# Substitutions in a minibinder against NAD(P)H dehydrogenase subunit J

The target is NAD(P)H dehydrogenase subunit J from Chloroflexota.

Target sequence: MAEAHSPRPHGAAETKSALSEKAQAFQSLAKEAFSEFSPEVGASLDLVQVTVAPDKLVPLCRKAKEDPRLDFKLILLLTAVDYKDRFQIVYHLQSLSHEWTLVVKTDLPYDNPRVPSVSSVWRGADWYEREMHELFGIVFEGHPNLVPLLLWEGFEGYPGRKSYPFYDYQEW

Starting binder sequence: MKEELKKRIIKRAEEINVEFKGEQFDRLLPYYIKLGKKLGLSDEEAEEYLLYKYAVIFQNTGIDIDEVF

The predicted pose of the binder on its target:
Amino acid sequence: MAEAHSPRPHGAAETKSALSEKAQAFQSLAKEAFSEFSPEVGASLDLVQVTVAPDKLVPLCRKAKEDPRLDFKLILLLTAVDYKDRFQIVYHLQSLSHEWTLVVKTDLPYDNPRVPSVSSVWRGADWYEREMHELFGIVFEGHPNLVPLLLWEGFEGYPGRKSYPFYDYQEW
Amino acid sequence: MKEELKKRIIKRAEEINVEFKGEQFDRLLPYYIKLGKKLGLSDEEAEEYLLYKYAVIFQNTGIDIDEVF
């Protein structure tokens, strides 16, 4: 079924976005450093962004953490975006030593959304992945324990999805 | 009750300089309030976690939730 959202001329479709000189230098480094993973490198407003296939995600993340020129030791946030015809996982990574933020994105099919877990790279991802699994039904392959945070065993459906029905009093 | 929660979200978004229009936030807030209660958090603490999570994403990625949700 086709998505019915409005087209938007918003954001970072072009490499000529609002990147500072420092962020432009980082973007150039990212193109070189991540080239083996065949990423799409761009920008999301003032932040450098890379999009990578799911099977290249963990190697890219590991290099982002371990390469001293990058040094992304902190995962700030992990979330899923429901585009109705696919999911996109968005990772916000922080290099404190270089004062850079990196946005990593990977797209998943809606019907069978699977992605390798990055919990082996950052232990802080563990809880975020459980949260996304419970809300959206995304499978994080290799995650040590994808047990629910809140919902009970046998709960039907994934309440984070746009297709899931909500009523004002469901949670009370 | 929902209006008071929205005022808090708007206030927090203004403090971190983010414009917040999130339908997705409204859909997820009840889940995070219930999860927060299970974890011993007040409604306000649970709300701040969700606000922080979404405001950071929306401020720093150029993803406008109204464009994608």

All structures and effects on binding here are computed, and none has been tested by experiment.

## Y to Q at position 32, D to M at position 43

The predicted binding call for this mutant is a loss. Neither it nor the starting design can be placed reliably on the target, so contacts offer no explanation. The starting design remains the incumbent, the best design so far, on which the next mutant is built.

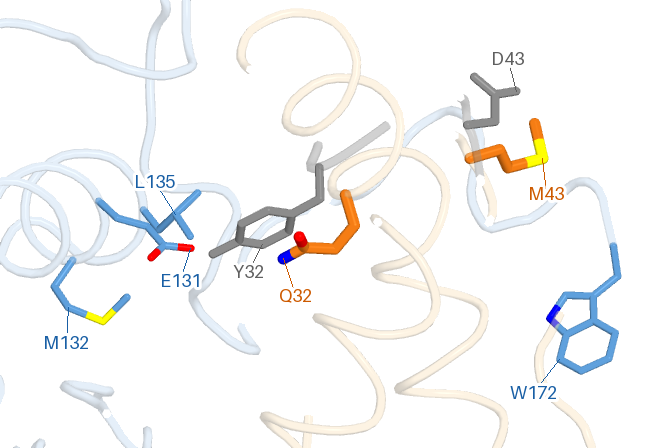
The substitutions to binder Q32 and M43, with old side chains gray, new ones orange, and target E131, M132, L135 and W172 blue. Only one of the repeated predictions is pictured each time, with dashes for its possible hydrogen bonds; a bond that most other predictions lack is treated as absent in the text.

## K to V at position 38, K to Y at position 53

This mutant is predicted to bind more weakly than the incumbent. The binder's second and third helices each give up a positive charge, but the binding geometry is too uncertain to show whether that matters. Both lysines stay.

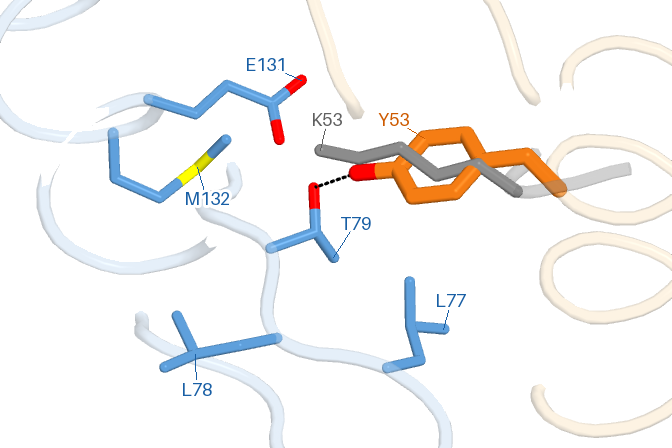
The substitution to binder Y53, with target L77, L78, T79, E131 and M132.

## I to V at position 63

Modeling places this mutant about level with the incumbent. Trimming one carbon from a binder loop residue still yields no dependable arrangement on the target, and I63 is retained.

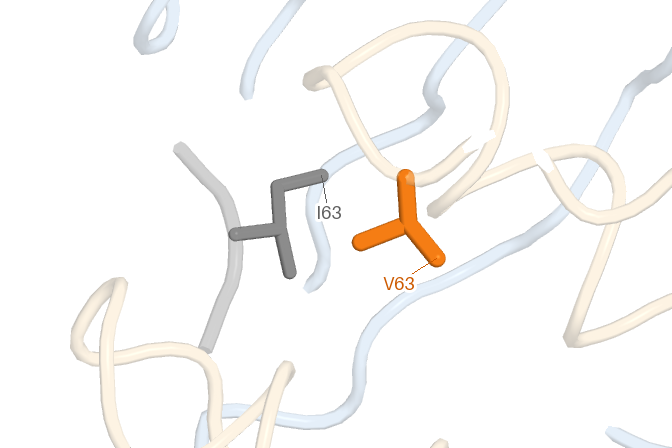
The substitution to binder V63, with the old binder overlaid on the new pose.

## L to F at position 39, G to A at position 62

For binding, this pair is predicted to be beneficial. The binder now takes a defined position, with F39 in its second helix resting against target W127. Two aromatic side chains can bury a broad nonpolar surface between them.

Binder A62 makes no lasting contact, although alanine generally favors a helix more than glycine does. Either substitution could contribute, and both enter the new incumbent.

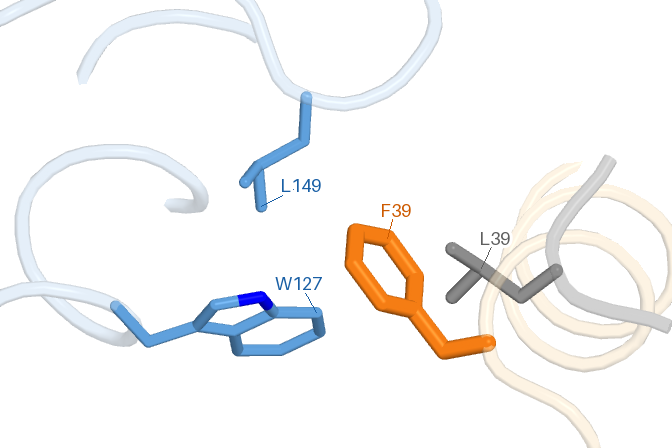
The substitution to binder F39, with target W127 and L149.

## D to P at position 66, V to L at position 68

The computed call for these loop substitutions is a gain. Binder position 66 has no steady partner before or after, while L68 newly grazes target K162.

Elsewhere, binder N60 gains contact with target V81 and hydrogen bonds to Q88 and K105, replacing its backbone bond to K105. Binder Q59 loses hydrogen bonds to target S44 and D46. The benefit may therefore be indirect, and both substitutions carry forward.

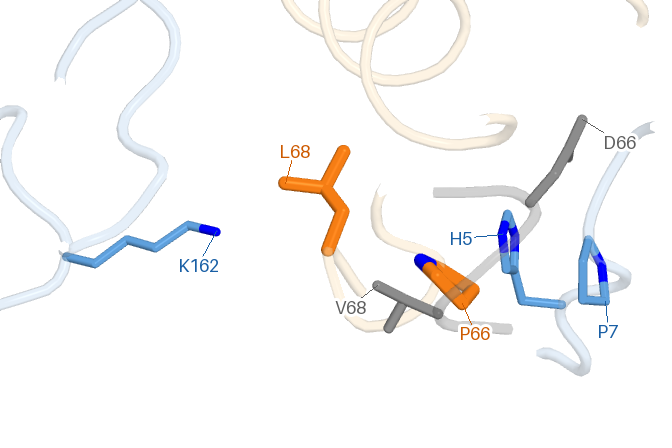
The substitutions to binder P66 and L68, with target H5, P7 and K162 and the old binder overlaid on the new pose.

## K to D at position 21, Q to R at position 59

This mutant is expected to bind more strongly than the incumbent, and replaces it. Where binder Q59 lay against target L45, R59 forms a salt bridge with D46, hydrogen bonds to the S44 backbone and contacts L47. Binder D21 meets target K162, whose positive charge plausibly suits it better than it suited the unengaged lysine.

The binder also shifts: its R27 moves from target F166 to Y164 and the P159 backbone, and its L28 reaches target L135. Both new charges look complementary, but their contributions cannot be separated.

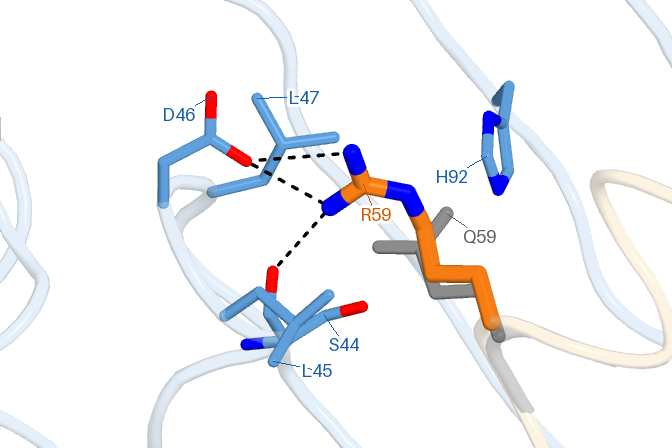
The substitution to binder R59, with target S44, L45, D46, L47 and H92.

## V to Q at position 56, N to M at position 60

The prediction puts this mutant below the incumbent. Binder V56 nestles against target L77 and H92, which the polar glutamine only skims. Binder N60 hydrogen bonds to target Y83, Q88 and K105, whereas methionine lacks the amide for those bonds and finds no steady partner.

The binder shifts, and the likely trouble is mismatched polarity at one or both sites. Neither substitution is kept.

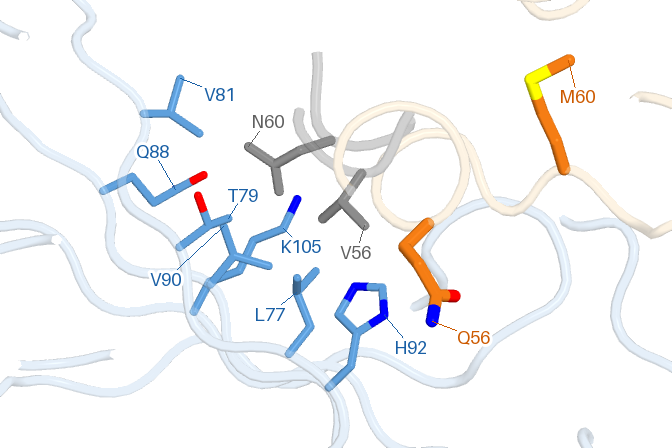
The substitutions to binder Q56 and M60, with target L77, T79, V81, Q88, V90, H92 and K105.

## T to M at position 61

This substitution is modeled as beneficial for binding. Binder T61, in the third helix, only brushes target Y83. The longer methionine lies against both V81 and Y83, and neighboring binder N60 regains contact with V81.

Because it comes alone, this substitution earns the credit, probably by covering a nonpolar patch that threonine hardly reaches. M61 joins the incumbent.

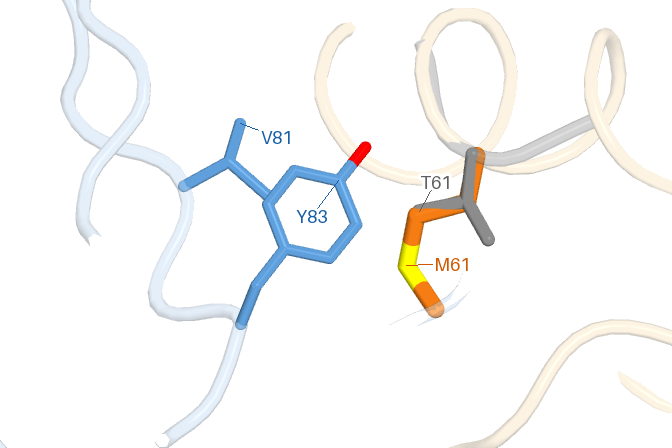
The substitution to binder M61, with target V81 and Y83.

## Q to L at position 24, Y to F at position 32

The predicted call for this pair is a large loss, and the binder no longer has a reliable placement. In the incumbent, Q24 hydrogen bonds to the backbone of target G160 and touches K162. Binder Y32 hydrogen bonds to target E131 and lies against L135.

Both replacements remove hydrogen bonding groups from the second helix while roughly preserving size. One or both bonds may therefore help orient the binder. The incumbent stands.

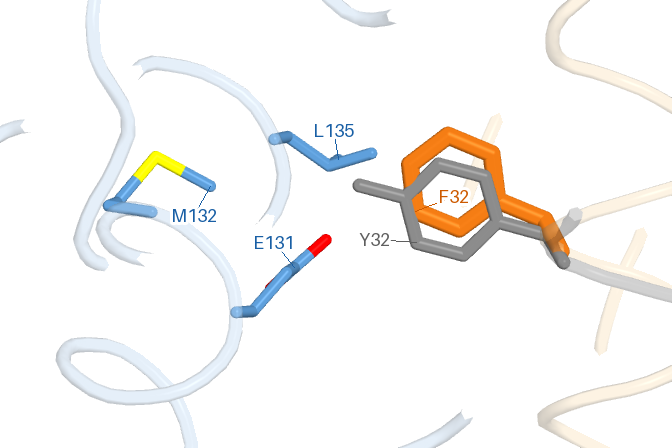
The substitution to binder F32, with target E131, M132 and L135.

## Y to M at position 52, K to N at position 53

This mutant is predicted to bind far more weakly than the incumbent. Binder Y52 leans on target L77, while binder K53 hydrogen bonds to target T79 and forms a salt bridge with E131. Neither replacement holds a contact, and the binder moves.

Asparagine has neither the reach nor the charge of lysine, which could explain the result, though position 52 may share the blame. Both substitutions are dropped.

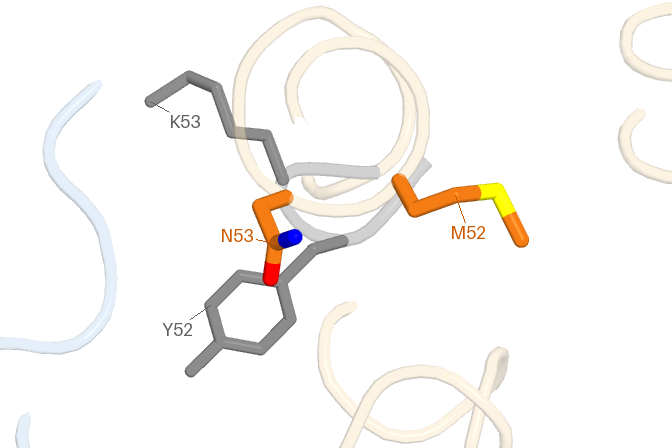
The substitutions to binder M52 and N53, with the old binder overlaid on the new pose.

## Y to R at position 49, N to W at position 60

Modeling ranks this mutant below the incumbent. Binder Y49 contacts target L77, Y128 and E131, hydrogen bonding to the last, while R49 offers only a salt bridge to E131. Binder W60 loses the asparagine's bonds to target Y83, Q88 and K105, and the binder is displaced.

As with methionine, a bulky residue seems ill suited to position 60, although its effect is again not isolated. The mutant is set aside.

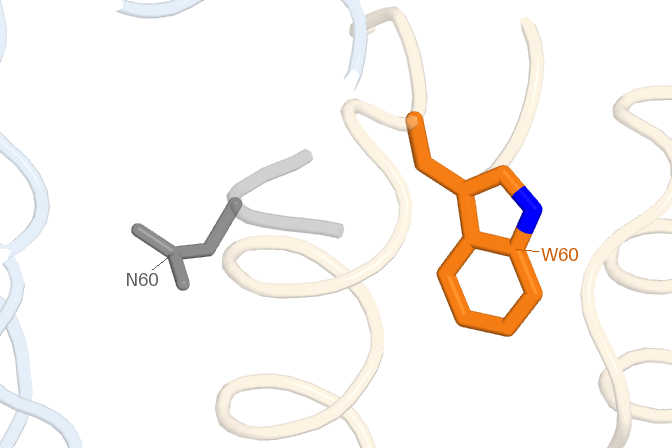
The substitution to binder W60, with the old binder overlaid on the new pose.

## E to Q at position 19, K to E at position 34

For binding, this pair is predicted to be strongly detrimental. Neutralizing binder loop residue E19 removes its salt bridge with target K84. Reversing the charge at binder position 34 preserves contact with target L150 but gives up W172, including a hydrogen bond to its backbone.

Binder P30 also loses target W172. The original charges appear useful at one or both sites, and both are retained.

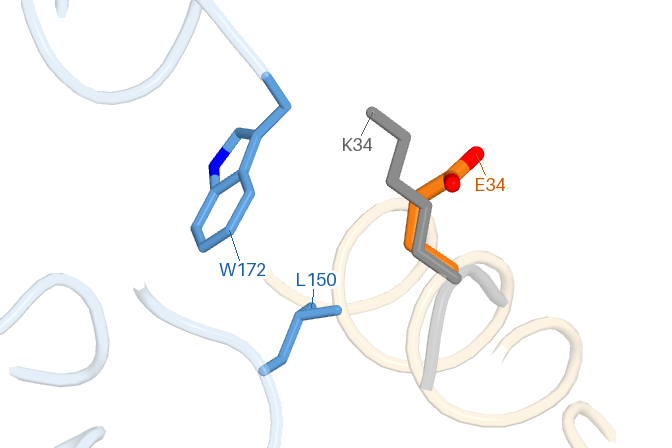
The substitution to binder E34, with target L150 and W172.

## Y to I at position 49, N to S at position 60

The computed call here is a large loss. Binder I49 keeps none of the tyrosine's contacts. Binder S60 touches target V90 and bonds to K105 through its own backbone, but the asparagine's side-chain hydrogen bonds disappear and the binder shifts.

Serine is polar, yet may be too short to span that site. The incumbent is unchanged.

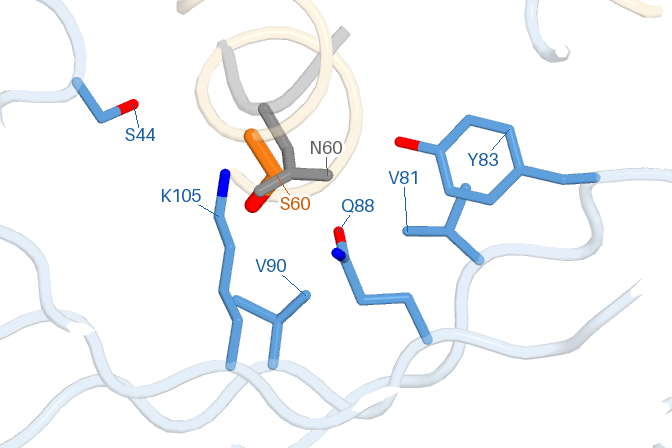
The substitution to binder S60, with target S44, V81, Y83, Q88, V90 and K105.

## P to V at position 30, Y to I at position 52, I to G at position 63

This mutant is expected to bind more strongly, and becomes the incumbent. Binder V30 keeps the proline's contact with target W172, while binder I52 meets target L77 more lightly than tyrosine did. Binder G63 trades a glancing contact with target H10 for one with S44, and binder K53 moves its hydrogen bond from target T79 to the L78 backbone.

These contacts do not clearly explain the gain, though removing a proline may steady the second helix. Tolerance at position 52 also suggests that losing K53 was the greater problem earlier.

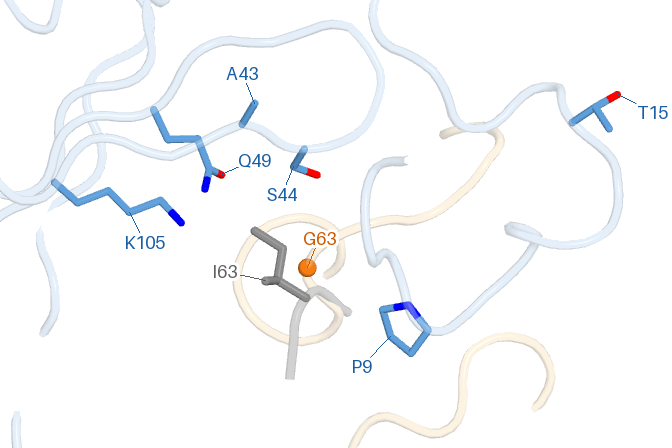
The substitution to binder G63, with target P9, T15, A43, S44, Q49 and K105.

## D to E at position 26

The prediction leaves this mutant roughly level with the incumbent. The charge is conserved, and neither side chain engages the target from this spot in the second helix. Binder D26 stays.

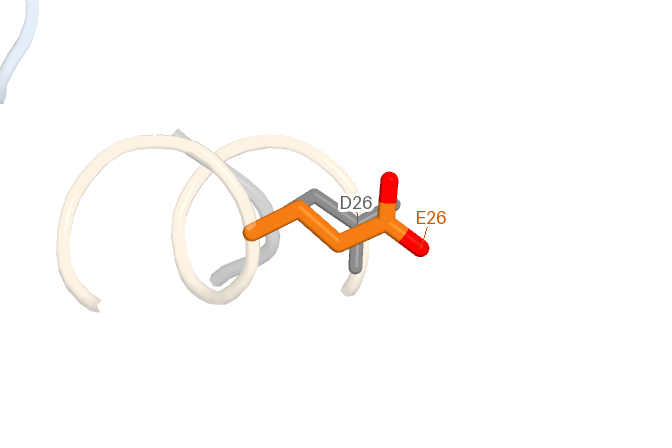
The substitution to binder E26.

## I to L at position 16, D to K at position 64, E to K at position 67

For binding, this combination is modeled as neutral. Binder position 16, in the first helix, remains without a partner. Two previously unengaged loop positions reach the target: binder K67 meets target G11 and A13, and binder K64 meets target Y83.

K64 also sits near target R86, where repulsion may offset any benefit. Added contacts need not improve a design, and this mutant is not adopted.

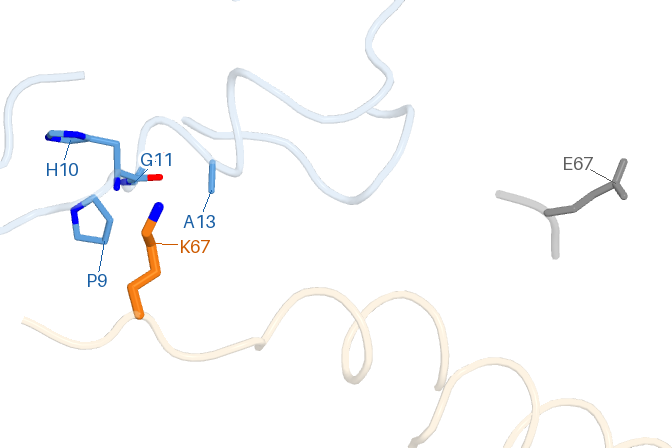
The substitution to binder K67, with target P9, H10, G11 and A13 and the old binder overlaid on the new pose.

## A to D at position 55

The predicted call for this substitution is essentially no change. Although the binder's third helix lines the interface, neither residue here makes a persistent contact, which probably explains why a charge is tolerated. A55 remains.

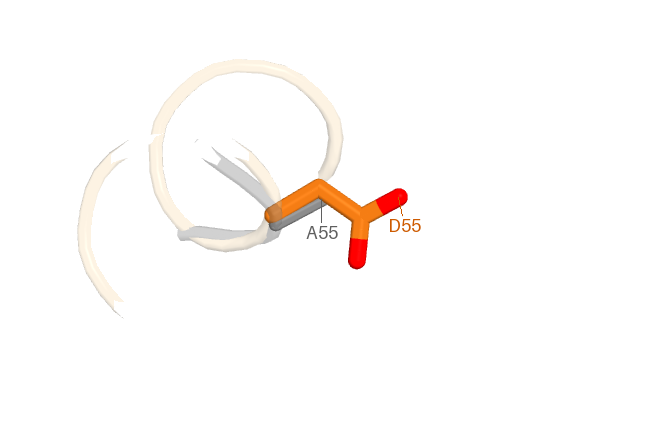
The substitution to binder D55.

## K to E at position 7, I to V at position 9, Y to I at position 49

This mutant is expected to bind on par with the incumbent, and is not carried forward. The two first-helix positions have no steady target contact either way. Binder I49 gives up the tyrosine's contacts with target Y128 and E131, including the hydrogen bond.

Y49 thus seems dispensable in this background. That points toward position 60 as the source of the earlier losses when both changed, although the backgrounds differ.

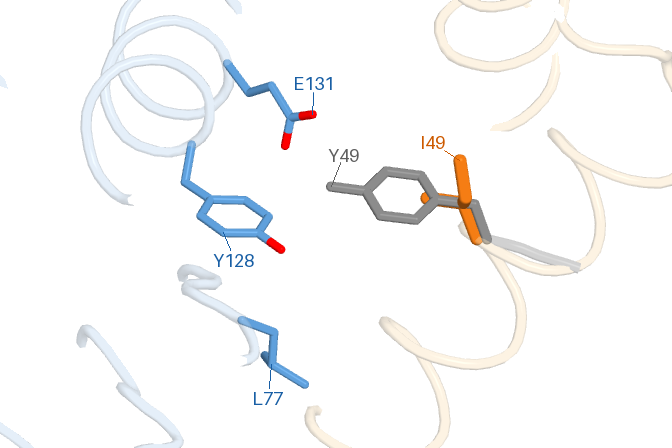
The substitution to binder I49, with target L77, Y128 and E131.

## What this target wants from a binder

The best design overall carries D21, V30, F39, I52, R59, M61, A62, G63, P66 and L68. It is predicted to bind far better than the start, with a confidently modeled interface.

Final binder sequence: MKEELKKRIIKRAEEINVEFDGEQFDRLLVYYIKLGKKFGLSDEEAEEYLLIKYAVIFRNMAGDIPELF

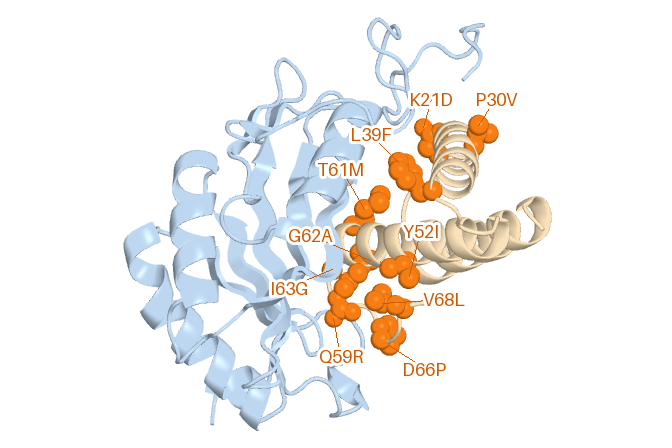
The final complex, with the target pale blue, the binder pale orange, and side chains that differ from the start as orange spheres.

The predictions favor an interface carried by the binder's second and third helices. On the second, they favor aromatic or nonpolar residues: F39 and L35 against target W127, and L28, Y31 and Y32 against target L135. Hydrogen bonds accompany this packing, from binder Q24, Y32 and K34 to target G160, E131 and W172, respectively. In the preceding loop, acidic E19 and D21 face target K84 and K162.

On the third helix, the favored residues are long and positive at 53 and 59, pairing with target E131 and D46, and compact and nonpolar at 56, beside target L77. Asparagine at 60 links target Y83, Q88 and K105. Methionine at 61 covers target Y83 and is the only gain traced to a single substitution.

The predictions argue against replacing binder N60 or K53, stripping the hydrogen bonding groups from Q24 and Y32 together, or changing the charges of E19 and K34 together. Each warning rests on paired substitutions. The tested first-helix sites and binder positions 26 and 55 appear tolerant, but offer no predicted gain.